The target is the plasmid stabilization system protein ParE from Weeksellaceae.

Target sequence: MAYNVKISPVAKAEVRKAVAYYRKEASLKVAQNFVADYELTLKKIVQKPFFQIYYKDFRGLTFSKYPYIIFYQIDETNKFIFVKAVFNASQDIGKRPK

Starting minibinder sequence: SKSELEKEFDEDAKDLSLEELELLVLIFIFGTSEEMWKQNKKDIKKILRKYKKEHEFSKEVKEAIEKMLKRD

Computed backbone of the complex, before any changes:
């Protein structure tokens, strides 16, 4: 049984902010590669959801090429993955989900 | 009638500034896998045509949309 993904409004806004950053400070191509890394990281979570717990029942998986992490929770009963945050792990530790 | 994909996109687009909406469109385009394209290309094109018609997007974003609309 496959997990369904729900992405919080906060996490969606964080992805937009990251794309805006890379588009402005690097290029559209770098922003495109960021989105590809984000989608790959989500795919890994869906395929094998039980990555390291960081805090309480929040799990995380870092991107392959970018210094970002997806924080998420699992509802095993209903087969949902709730993405709660997507943030720059090198600069913004204080925004980690509680 | 609207597909589930269009309903989700419309909800995400609600109350966004033009700049934020451009970012949403770019994420939608860049996040479209080959599998998602094969399964949803008609709906994806419909969404992109709708938003391109309704908004004054930058040249860069218009070009990204047009590339998707020409994709087989």

All structures and changes in binding here are computed predictions, not measurements.

The first candidate combines L23E and S58D. Benchmarked against the starting design, it ranks higher for predicted binding. In the binder's second helix, Leu23 rests against the target's Arg16, Val19 and Ala20. Glu23 keeps those contacts and adds a salt bridge to target Arg23. In a binder loop, Ser58 only grazes that arginine, whereas Asp58 pairs with it. Extra negative charge around the arginine plausibly helps, though neither mutation can be credited alone. Both carry forward in the incumbent, the best design so far.

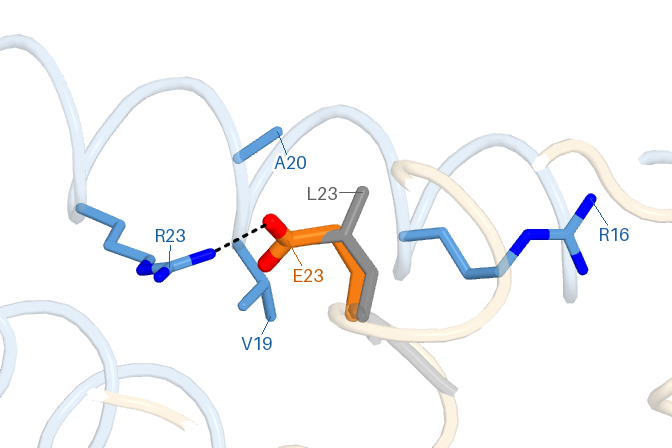
L23E beside target Arg16, Val19, Ala20 and Arg23, with the old side chain in gray, the new one in orange and target residues in blue. Throughout, dashed lines are the polar contacts of just the one model drawn; the discussion ignores those that don't recur across predictions.

Together, E22R and F30Y are predicted to make the binder much looser than the incumbent. Both sit in helix 2, where Glu22 forms a salt bridge with target Arg23 and Phe30 lies against target Leu28, Gln32 and Val35. The candidate has no reliable modelled placement, so its contacts are unknown. Charge reversal, the added hydroxyl or both could be responsible.

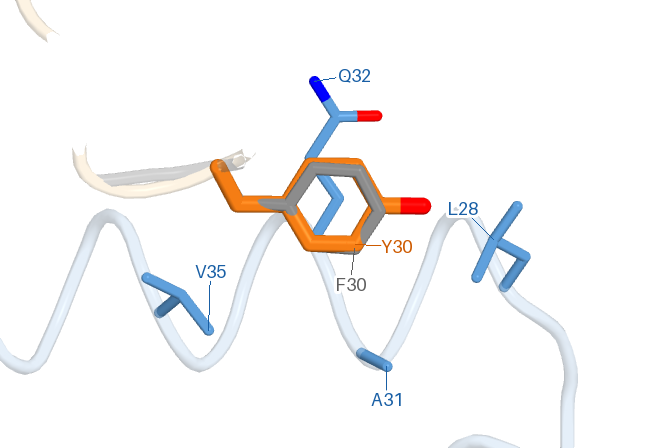
F30Y overlaid on the incumbent's pose, with target Leu28, Ala31, Gln32 and Val35.

For F30M with V61I, the computed verdict is strongly detrimental. Binder Met30 still reaches target Gln32 and Val35 but loses Leu28. In helix 4, Ile61 settles against target Arg23, which valine only skimmed. A flexible methionine may be a poor substitute for a broad aromatic ring, but the two mutations' effects cannot be separated.

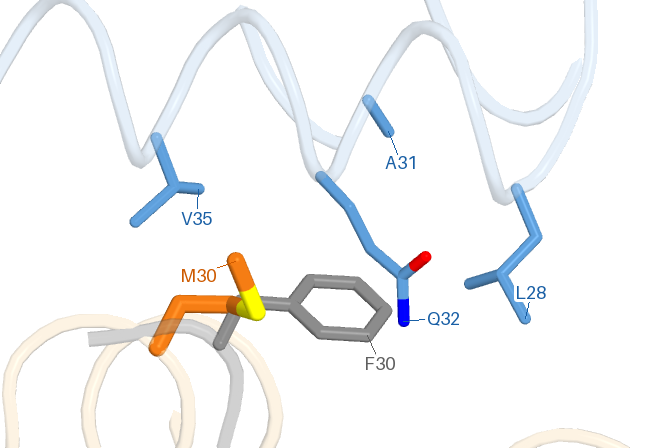
F30M among target Leu28, Ala31, Gln32 and Val35.

Compared with the incumbent, E22R alone ranks far lower for predicted binding. The binder's acidic partner for target Arg23 becomes another arginine, and no dependable complex emerges. Repulsion between like charges is a reasonable explanation. This mutation is enough for a large loss, so the earlier pairing tells us little about F30Y.

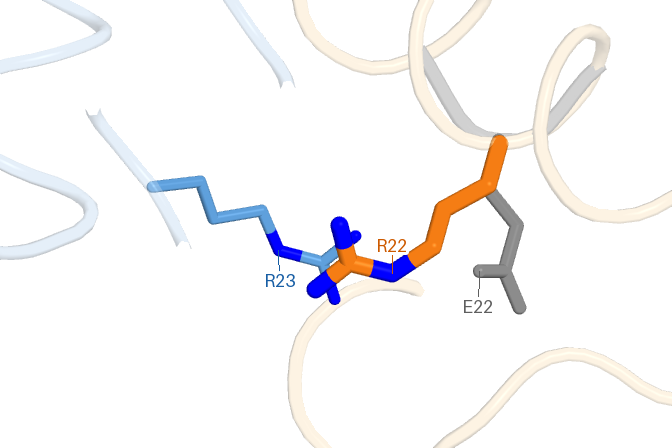
E22R superimposed on the incumbent's pose, next to target Arg23.

D12I is expected to loosen binding greatly relative to the incumbent. Asp12, in the binder's first helix, lies against target Lys12 and forms a salt bridge with it. Isoleucine offers a hydrophobic surface but no charge to answer the lysine, which may be why the candidate cannot be placed with confidence.

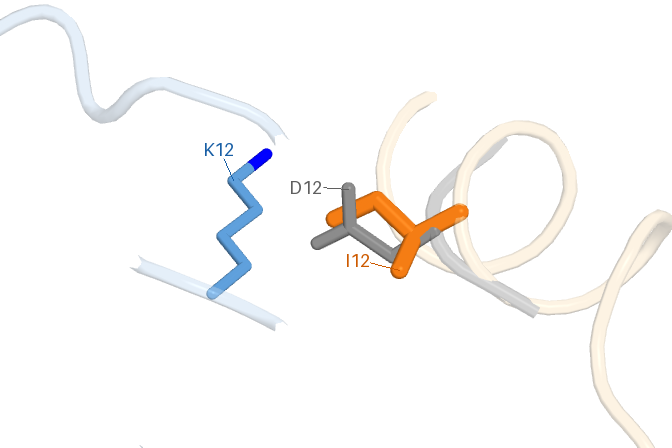
D12I laid onto the incumbent's pose, beside target Lys12.

The prediction for E60W comes back as highly detrimental. Glu60, in binder helix 4, both pairs with target Arg23 and leans on target Leu28. Tryptophan removes the charge and adds a bulky ring system. With the resulting arrangement uncertain, either a lost salt bridge or crowding could explain the drop.

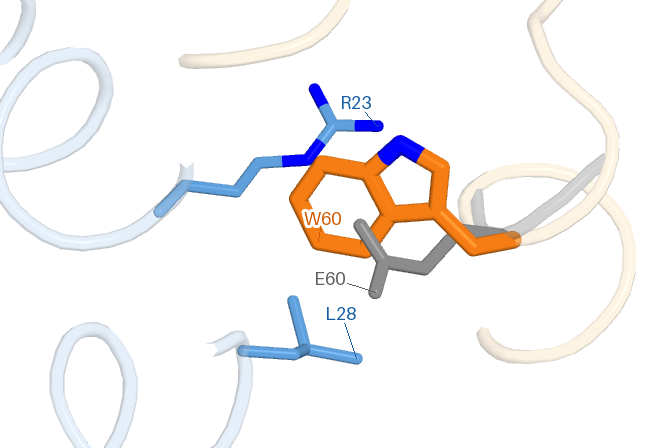
E60W overlaid on the incumbent's pose, with target Arg23 and Leu28.

Set against the incumbent, E60V ranks far lower for modelled binding, and its position on the target is unresolved. Valine is compact and could in principle suit target Leu28, but it cannot pair with target Arg23. Since small and large hydrophobic replacements both fare badly, the missing carboxylate is the simplest shared explanation.

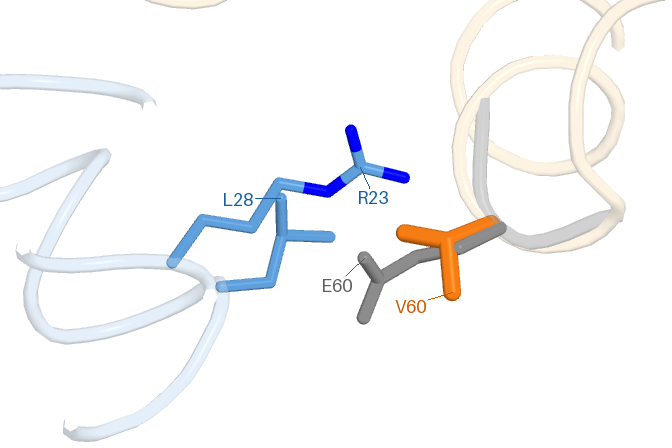
E60V superimposed on the incumbent's pose, near target Arg23 and Leu28.

I27H is predicted to give a much looser binder than the incumbent. From helix 2, Ile27 nestles against target Val15, Arg16 and Val19. The histidine candidate yields no trustworthy bound structure. Its flat, polar ring probably makes a poor match for valines, whose side chains offer no hydrogen bonds in exchange for displaced water.

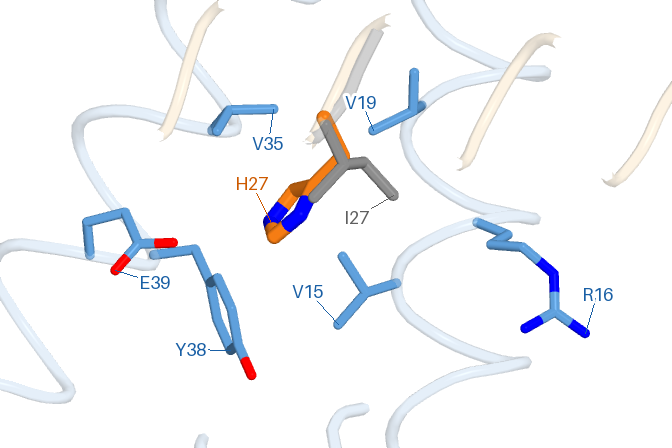
I27H laid onto the incumbent's pose, with target Val15, Arg16, Val19, Val35, Tyr38 and Glu39.

On F30K, the modelled verdict is severely detrimental. The binder gives up the ring that covers target Leu28, Gln32 and Val35, and where it would then sit is unclear. Lysine brings a charged tip to a largely hydrophobic patch, where shedding its surrounding water is likely to be costly.

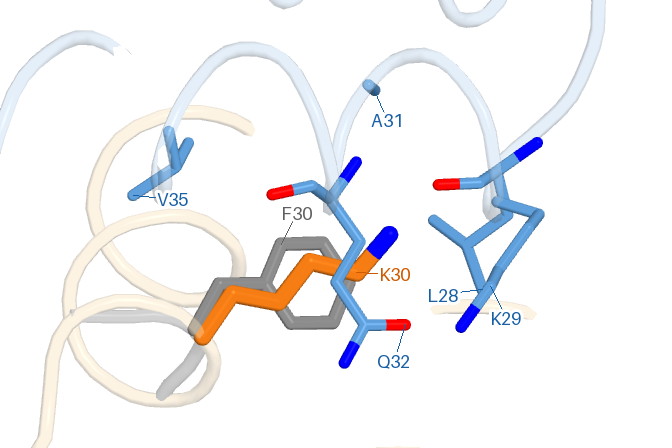
F30K overlaid on the incumbent's pose, with target Leu28, Lys29, Ala31, Gln32 and Val35.

Benchmarked against the incumbent, L26S ranks much lower for predicted binding. Binder Leu26, in helix 2, presses against target Arg23 and Leu28. Serine is short and polar, so it probably cannot fill the same space, although the candidate's placement is too uncertain to confirm a gap.

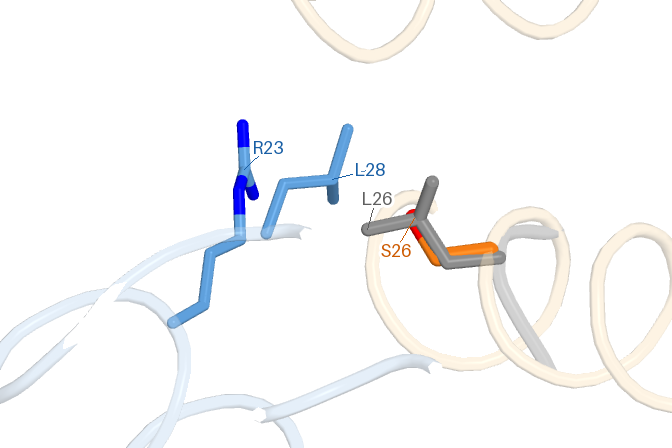
L26S superimposed on the incumbent's pose, beside target Arg23 and Leu28.

E23M is expected to leave the binder far looser than the incumbent. Binder Glu23 touches target Arg16, Val19 and Ala20 while pairing with target Arg23. Methionine has similar reach but no charge, and no convincing complex results. The lost salt bridge may contribute, but it is unlikely to be the whole story, since the starting design has a defined interface with an uncharged leucine here.

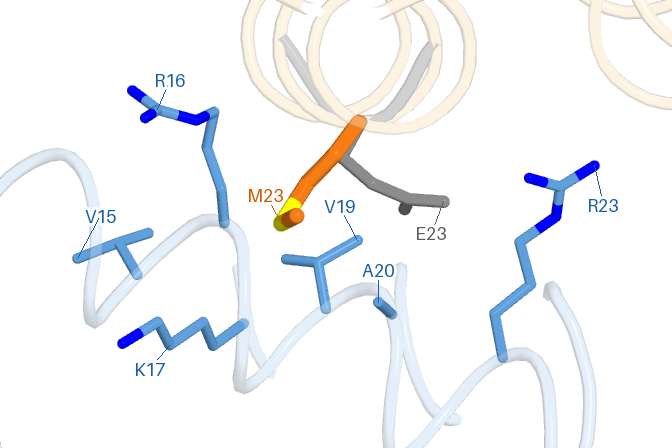
E23M laid onto the incumbent's pose, with target residues including Arg16, Val19, Ala20 and Arg23.

E22K receives a computed verdict of strongly detrimental. Lysine replaces the binder glutamate that pairs with target Arg23, and the prediction does not settle on a binding mode. This echoes E22R: differently shaped positive side chains give the same result, pointing to their charge as the problem.

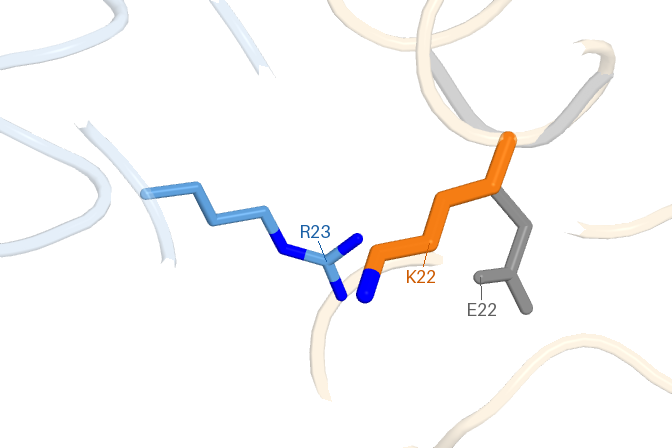
E22K overlaid on the incumbent's pose, next to target Arg23.

Next to the incumbent, the candidate carrying F30L and E60V ranks far lower for computed binding. It loses both the binder's aromatic ring over target Leu28, Gln32 and Val35 and an acidic partner for target Arg23. Its new contacts cannot be read reliably. Because E60V already causes a large drop alone, whether leucine could serve at position 30 remains open.

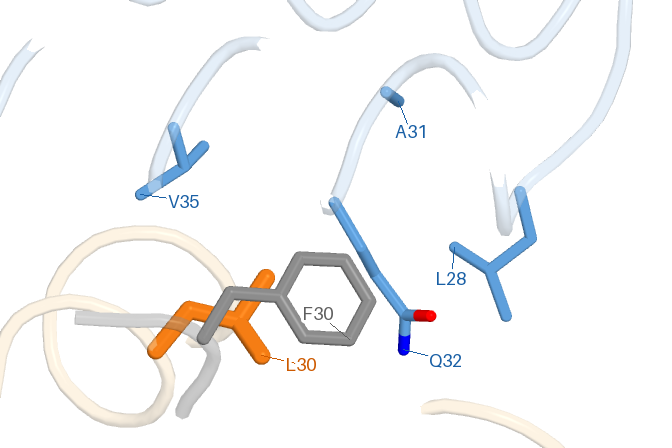
F30L with target Leu28, Ala31, Gln32 and Val35.

E22Q is predicted to make the binder tighter than the incumbent. Binder Glu22 forms a salt bridge with target Arg23, while Gln22 hardly reaches it, so the contacts do not explain the gain. One possibility is that binder Glu23, Asp58 and Glu60 already satisfy the arginine, and a neutral residue eases repulsion among those acids. Unlike lysine or arginine, glutamine would do so without repelling the target. E22Q joins L23E and S58D in the new incumbent.

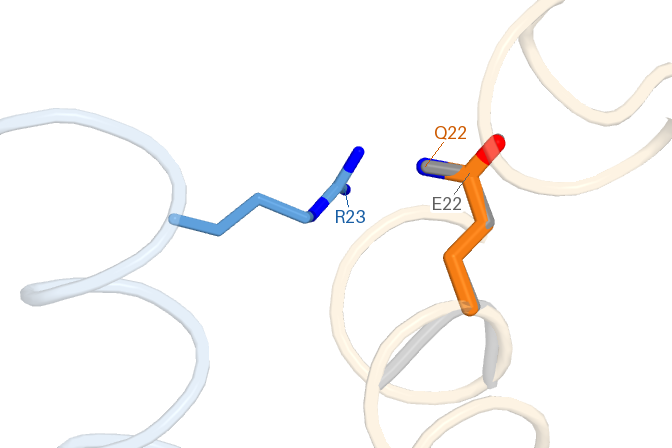
E22Q beside target Arg23.

For E23K, the predicted effect is highly detrimental. Binder Glu23 lies along target Arg16, Val19 and Ala20 and bridges to target Arg23. Lysine would break that bridge and put a positive charge between the target's arginines, a plausible reason why no credible bound arrangement appears.

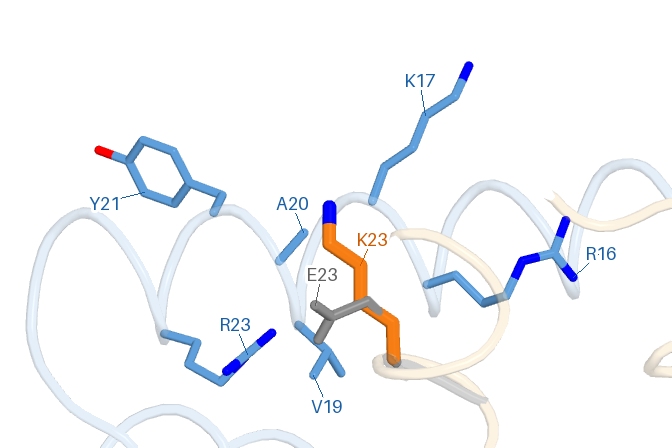
E23K superimposed on the incumbent's pose, with target residues including Arg16, Val19, Ala20 and Arg23.

Compared with the incumbent, I27V ranks higher for predicted binding. Binder Val27, a carbon shorter than isoleucine, keeps target Val15 and Val19 but lets go of Arg16. Its neighbors adjust: binder Leu24 now meets target Arg16, and binder Leu26 picks up target Val19 as binder Glu23 loses it. The smaller branched side chain may let the helix seat more comfortably while preserving a hydrophobic fit. I27V carries forward.

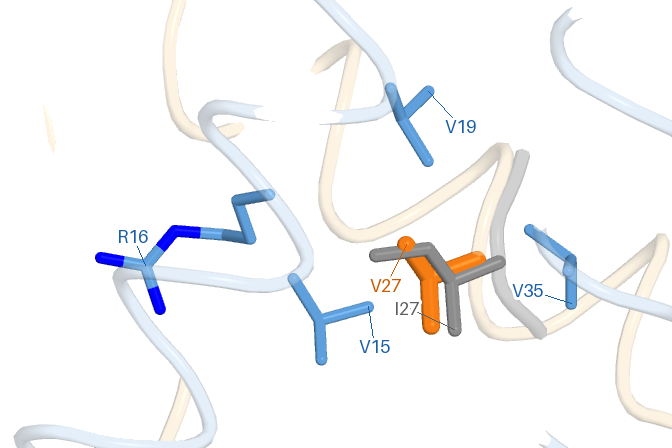
I27V among target Val15, Arg16, Val19 and Val35.

Q22I with V27A is expected to make the binder much looser than the incumbent. Binder Ile22, like glutamine, only brushes target Arg23. Ala27 makes just glancing contact with target Val15, Val19 and Val35, where valine sat snugly against Val15 and Val19. Binder Phe30 gains target Ala31, but binder Leu26 loses target Val19. The contacts suggest that alanine underfills the patch, though a cost from Q22I cannot be excluded.

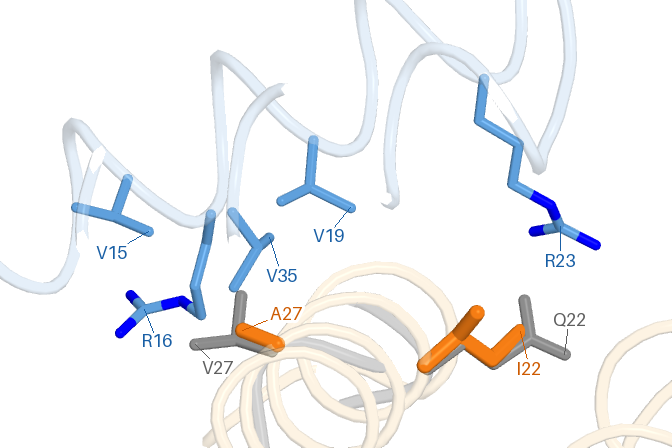
V27A and Q22I with target Val15, Arg16, Val19, Arg23 and Val35.

The best design overall carries E22Q, L23E, I27V and S58D. It ranks far above the starting design for predicted binding, and its interface is modelled with confidence.

Final sequence: SKSELEKEFDEDAKDLSLEELQELVLVFIFGTSEEMWKQNKKDIKKILRKYKKEHEFDKEVKEAIEKMLKRD

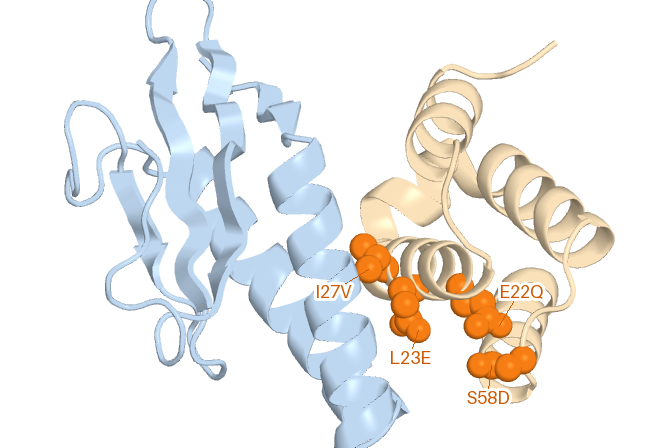
The whole final complex, with the target in pale blue, the binder in pale orange and side chains that differ from the start as orange spheres.

The predictions favor a binder that lays hydrophobic side chains along ParE's helices and meets the nearby positive charges with acids. Binder helix 2 carries most of the packing. Position 26 suits a leucine spanning target Val19, Arg23 and Leu28. Position 27 suits a compact, branched hydrophobic residue against target Val15 and Val19, with valine preferred to isoleucine. At position 30, phenylalanine over target Leu28, Gln32 and Val35 is the best-supported choice, although only lysine is tested against it in isolation. Binder Leu16 and Leu24 add packing against target Arg16.

Around that core, the favored design sets binder Glu23, Asp58 and Glu60 against target Arg23, and binder Glu8 and Asp12 against target Lys12. More acid is not always better, since neutral glutamine is preferred at binder position 22. On the binder, the predictions argue against positive charge at 22, 23 or 30, hydrophobic replacements for the acids at 12, 23 or 60, polar residues at 26 or 27, and probably anything smaller than valine at 27.